# Fitting a nanobody to a tetratricopeptide repeat protein

A surface that mixes greasy side chains with charges and exposed backbone poses a double problem: a binder must cover the nonpolar parts while leaving the polar groups with partners. This site, on a tetratricopeptide repeat protein from Enterobacterales, presents such a mixture across its helices and loops.

Target sequence: MLYKNGLLKDARCDKIMDLLNSSAQKDFELAYLNIGNLYSTGECVNRDMHEAVIWWEKASIKNNGQAEFNLAGAYMRGDGVFPDSGMADIYLKKSCSHGYAGACDLLKNNIHY

Starting nanobody: QVQLQESGGGLVQPGGSLRLSCAASGSISSIDVMGWYRQTPGNQRELVATINSRGTPYYADSLKGRFTISRENAENTVYLQMNSLKPEDTAIYYCKYFEFKGNRLLAAYWGQGTQVTVSS

Residues are numbered sequentially along each chain, without an antibody numbering scheme. All structures and binding outcomes here are computed predictions, not measurements. Each design adds substitutions to the best nanobody so far, the working design, and is compared with it.

## CDR3 and CDR2 along the target's surface

The first design combines Phe98Leu and Arg104Gly in CDR3. The binder's Phe98 rests against the target's Met76, while its Arg104 only grazes the target's Tyr100. The pair comes out behind in the prediction. Leu98 lies against the target's Tyr113 instead, Gly104 brushes the target's Phe69, and the binder's Leu47 and Thr50 lose the target's Ser85. The nanobody seems to shift, though either substitution could be responsible.

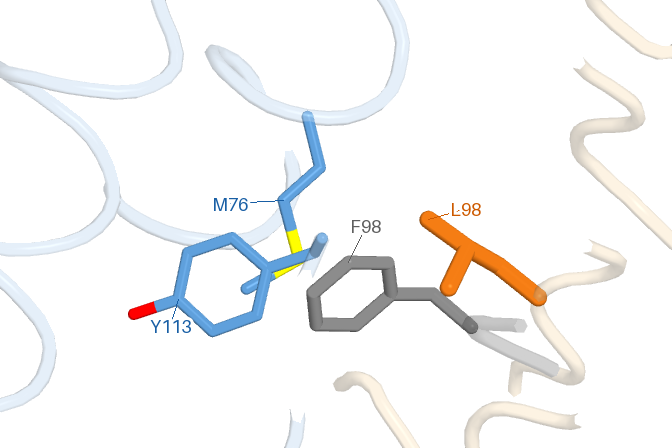
Phe98Leu near the target's Met76 and Tyr113, with the old side chain in gray, the new one in orange and target residues in blue. The close-ups each come from a single predicted structure, whose polar contacts are dashed; the text counts only contacts that most of the models share.

Arg54Gln and Tyr58Leu both alter CDR2. Arg54 hydrogen-bonds to the backbone of the target's Arg77 and Gly78; Tyr58 lies along the target's Pro83, Asp84 and Ser85, hydrogen-bonding to Asp84. This design ranks far worse, and the model cannot place it reliably. Glutamine is shorter and uncharged, and leucine has no hydroxyl, so both attachments may suffer.

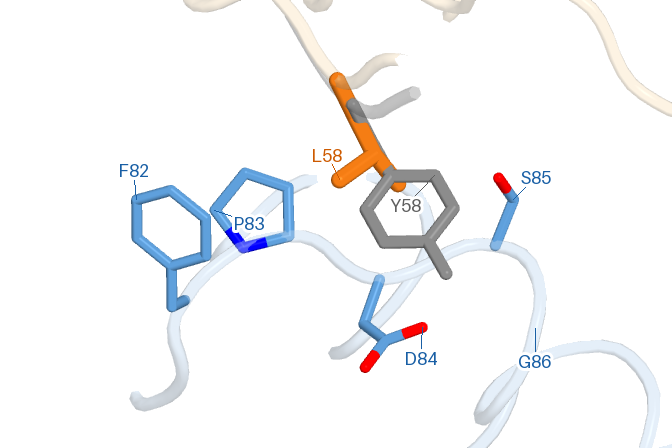
Tyr58Leu beside the target's stretch from Phe82 to Gly86.

Phe98Leu returns with Asn103Thr, again replacing the ring on the target's Met76. The binder's Asn103 hydrogen-bonds to the target's Arg47, Arg77 and Ser40 backbone. The combination is predicted to weaken binding. Leu98 keeps Met76 this time, but Thr103 trades those polar links for contact with the target's Met49. The binder's Asp32 gains a salt bridge to Arg77, while the target's Ser85 is again released. Threonine may lack asparagine's reach, but its effect cannot be separated from the leucine's.

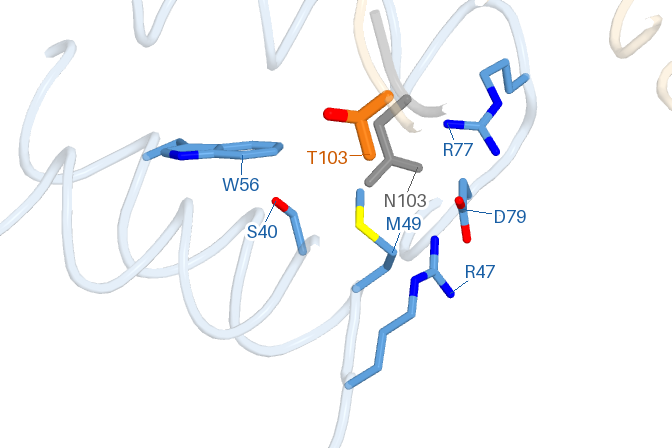
Asn103Thr among target residues including Ser40, Arg47, Met49 and Arg77.

Lys101Pro and Arg104Glu change CDR3 residues that hardly meet the target: Lys101 has no lasting contact, and Arg104 just skims the target's Tyr100. The design falls far behind in the prediction, with no dependable binding position. Lost contacts do not explain this. Proline might distort the loop, or the swing toward negative charge might matter.

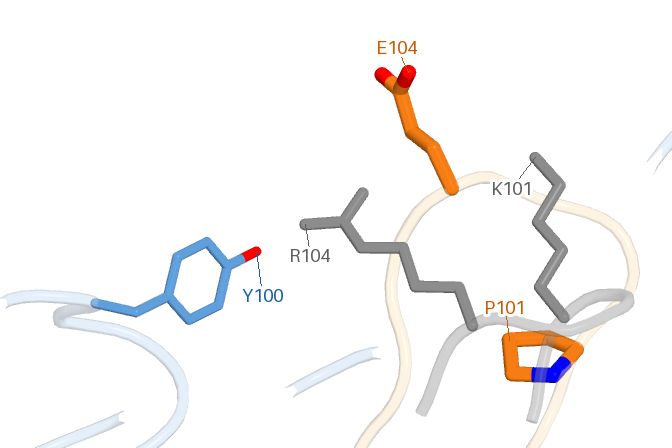
Arg104Glu and Lys101Pro overlaid on the working design's pose, with the target's Tyr100.

## Around the target's Met76 and Arg77

Val33Trp in CDR1 comes with Leu105Asp in CDR3. Val33 touches the target's Met76 and Arg77, and Leu105 nestles among the target's Phe69, Met76 and Leu106. Together they are predicted to diminish binding greatly, and the complex becomes uncertain. Tryptophan may crowd its site, while aspartate would be costly to strip of water among greasy neighbors.

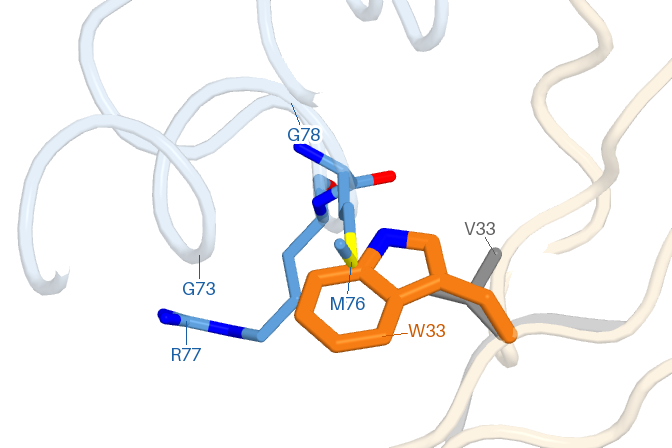
Val33Trp superimposed on the working design's pose, by the target's Gly73, Met76, Arg77 and Gly78.

Leu105Trp alone changes the binder residue that sits against the target's Phe69, Met76 and Leu106. It ranks much worse, yielding no trustworthy arrangement of the chains. Tryptophan is largely nonpolar, so greasiness is evidently not enough; the space probably suits leucine's size and shape.

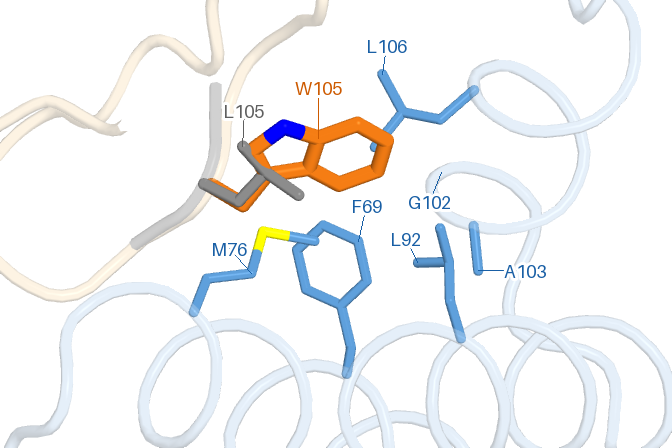
Leu105Trp laid onto the working design's pose, near the target's Phe69, Met76, Leu92 and Leu106.

Phe98Arg replaces the binder's ring on the target's Met76 with a flexible, charged chain. Predicted binding weakens sharply, and no clear docking emerges. Methionine's sulfur and methyl group sit well against aromatic faces, and arginine would probably exchange that fit for a poorly satisfied charge.

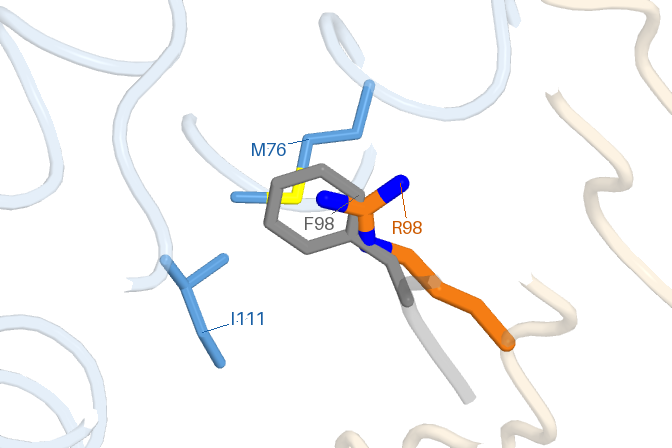
Phe98Arg with the target's Met76 and Ile111.

Val33Ile adds just a methylene group where CDR1 meets the target's Met76 and Arg77. The result comes out far behind in the prediction, without a reliable pose. Since the chemistry hardly changes, the likely cause is a lack of room.

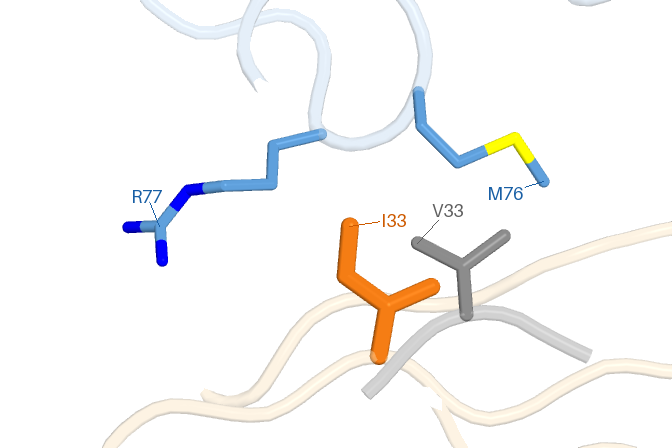
Val33Ile next to the target's Met76 and Arg77.

Phe100Trp enlarges the CDR3 ring that covers the target's Gly73, Met76 and Arg77. This substitution is predicted to weaken binding greatly, and the model settles on no convincing complex. Glycine's lack of a side chain lets a ring lie close to a helix, and phenylalanine may match that shallow space as the broader indole cannot.

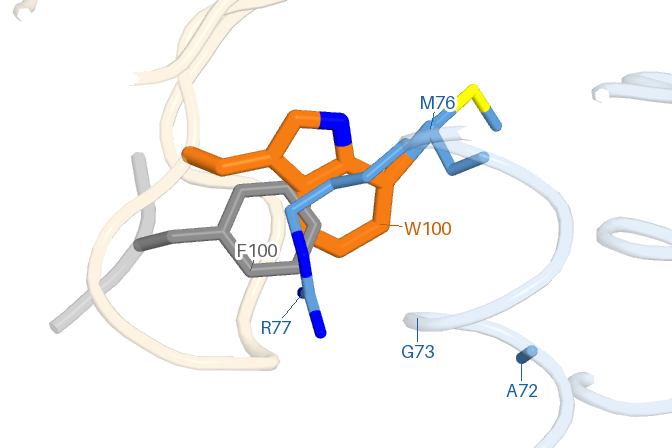
Phe100Trp over the target's Ala72, Gly73, Met76 and Arg77.

## CDR2 and the target's Ser85

Thr50Pro is paired with Tyr58Leu. The binder's Thr50 touches and hydrogen-bonds to the target's Ser85, and Tyr58 lines the target's Pro83 to Ser85. The design ranks far worse, its placement left unresolved. Both hydroxyls facing this polar stretch are gone, and proline could also disturb the strand beneath CDR2.

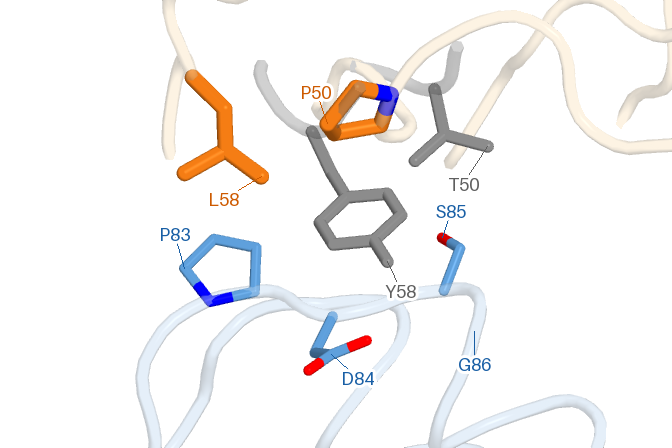
Tyr58Leu and Thr50Pro overlaid on the working design's pose, along the target's Pro83 to Gly86.

## CDR1 and its neighbors at the target's Arg77

Ile31Tyr accompanies Phe100Thr. The binder's Ile31 has only a glancing contact with the target's Arg77, whereas Phe100 spans the target's Gly73, Met76 and Arg77. The prediction puts this pair far behind and offers no firm pose. Threonine probably covers too little of the patch, which would fit a need for phenylalanine's particular shape, but Tyr31 may contribute.

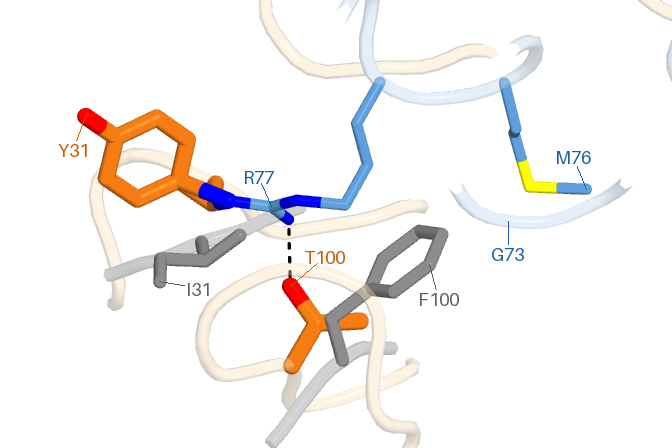
Phe100Thr and Ile31Tyr with the target's Gly73, Met76 and Arg77.

Ile31Val and Val33Tyr shrink the binder residue that brushes the target's Arg77 and enlarge the one against Met76 and Arg77. A steep drop in predicted binding follows, with no credible docking. Val31 is not tested separately, but crowding at position 33 would fit the isoleucine and tryptophan designs too.

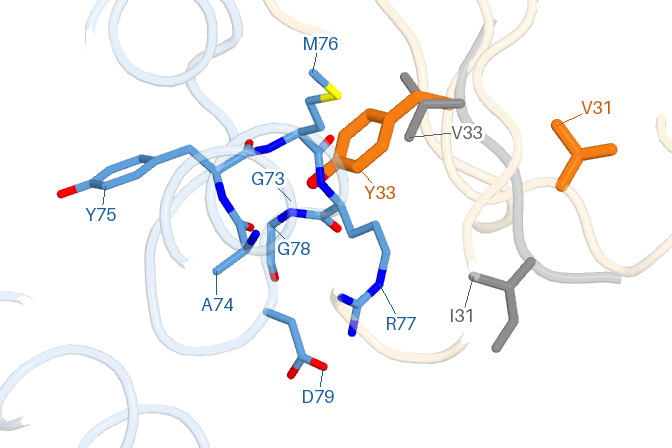
Val33Tyr and Ile31Val superimposed on the working design's pose, beside the target's Gly73 to Asp79.

## The end of CDR3 and the target's C-terminal helix

Ala108Ile enlarges a binder side chain that scarcely reaches the target's Leu106. It is predicted to strengthen binding and becomes the working design. Ile108 lightly touches the target's Leu92, Leu106 and Asn110. The framework's Tyr37 gains a hydrogen bond to the target's Asp89, although the binder's Asn103 loses its bond to the target's Arg47 and its backbone bond to Arg77. Isoleucine may fill spare room and settle the framework closer to the target.

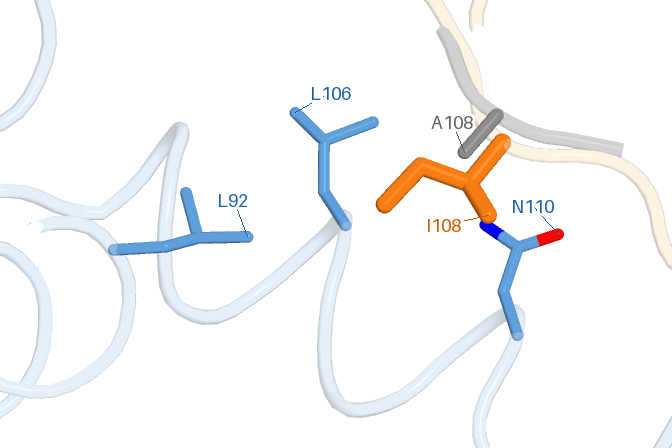
Ala108Ile near the target's Leu92, Leu106 and Asn110.

Ile108Tyr puts a ring in place of the isoleucine that skims the target's Leu92, Leu106 and Asn110. It ranks worse, so Ile108 stays. Of those neighbors, Tyr108 grazes only Asn110. The binder's Arg104 picks up the target's Phe69, but the bonds from binder Tyr37 to target Asp89 and from binder Thr50 to target Ser85 disappear. A medium, branched side chain apparently fits here better than either alanine or a long ring.

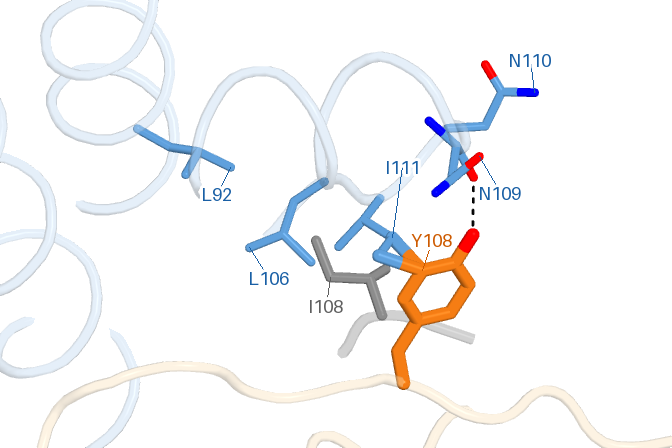
Ile108Tyr with the target's Leu92, Leu106 and Asn109 to Ile111.

## The target's Met76 and the loop beyond it

Phe98Met swaps the binder's ring on the target's Met76 for a flexible, nonpolar chain. This design comes out far behind in the prediction. Met98 still touches Met76, yet the binder's Val33 loses that residue, and its Tyr37 and Leu47 lose their links to the target's Asp89 and Ser85. A rigid ring may brace the surrounding interface in a way that mere contact does not.

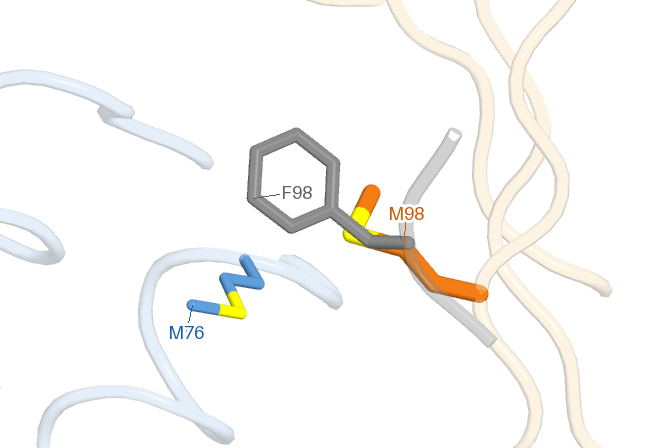
Phe98Met against the target's Met76.

Thr56Ile and Phe98Trp come together. In the working design, Thr56 of CDR2 rests on the target's Phe82 and Pro83, and Phe98 on the target's Met76. The pair is predicted to boost binding, and both substitutions are carried forward. The new residues keep the same partners, and the binder's Asn103 regains its backbone hydrogen bond to the target's Arg77. Isoleucine plausibly suits those nonpolar rings, while tryptophan preserves an aromatic face on methionine. Neither is tested alone, so the credit cannot be divided.

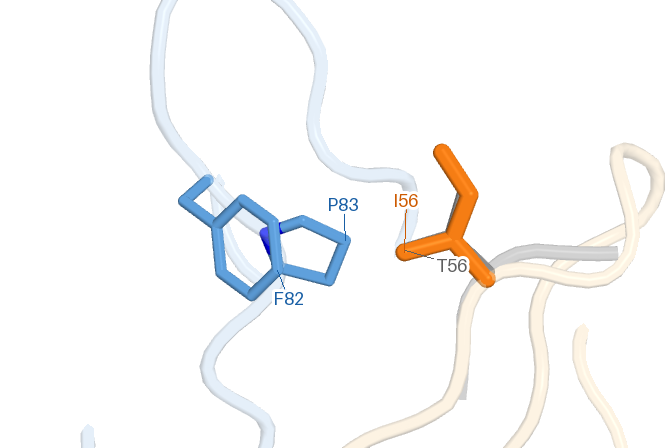
Thr56Ile beside the target's Phe82 and Pro83.

Tyr58Leu now appears by itself. The binder's Tyr58 hydrogen-bonds to the target's Asp84 and lies along Asp84, Ser85 and Gly86. The design ranks far worse and cannot be positioned with confidence, so tyrosine remains. Leucine offers neither the flat face nor the hydroxyl, which could also account for the earlier designs containing it.

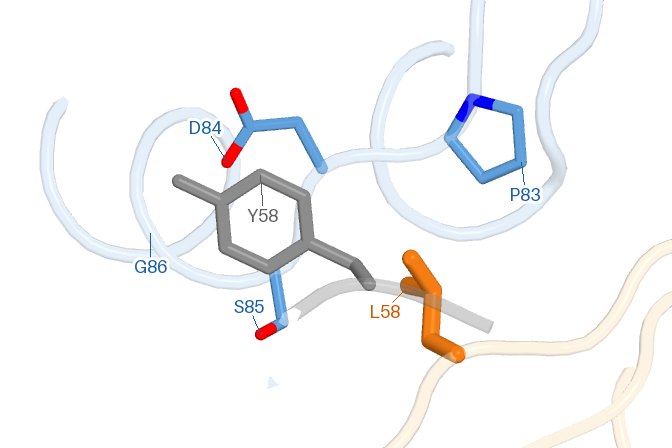
Tyr58Leu along the target's Pro83, Asp84, Ser85 and Gly86.

## What this target asks of a binder

The best design overall carries Thr56Ile, Phe98Trp and Ala108Ile. It ranks far better than the starting nanobody, and its interface is modelled with confidence.

Final nanobody: QVQLQESGGGLVQPGGSLRLSCAASGSISSIDVMGWYRQTPGNQRELVATINSRGIPYYADSLKGRFTISRENAENTVYLQMNSLKPEDTAIYYCKYWEFKGNRLLAIYWGQGTQVTVSS

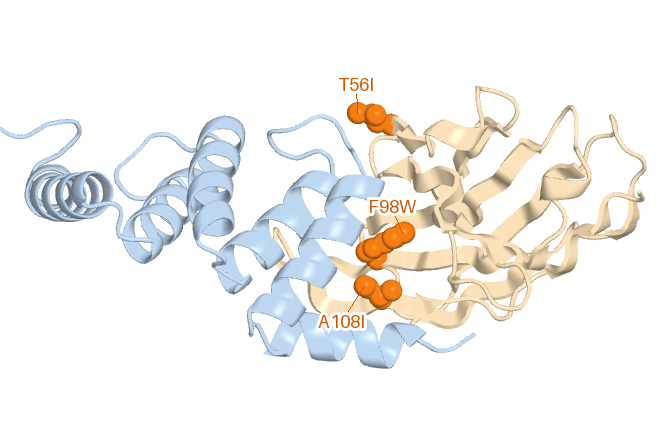
The whole final complex, with the target in pale blue, the binder in pale orange and side chains that differ from the start as orange spheres.

The predictions favor a closely fitted nonpolar core on the binder: a small valine at 33 and an aromatic ring at 98 against the target's Met76, phenylalanine at 100 over the target's Gly73, and leucine at 105 against the target's Phe69 and Leu106. Toward the edges, they favor isoleucine at 108 near the target's Asn110 and, with tryptophan at 98, isoleucine at 56 on the target's Phe82 and Pro83.

Around that core, the favored design keeps polar partners. The binder's Asn52, Arg54 and Asn103 hydrogen-bond to the target's Arg77, and its Tyr58 and Thr50 to the target's Asp84 and Ser85. Of these, only Tyr58 is tested alone. The framework also takes part, with Tyr37, Arg45 and Trp110 bonding to the target's Asp89, His112 and Asn110, respectively.

The predictions argue against extra bulk at binder positions 33, 100 and 105, charge in the core, nonaromatic residues at 98, leucine at 58 and tyrosine at 108. Even CDR3 residues with little target contact deserve care, since changing 101 and 104 together is enough to unsettle the modelled complex.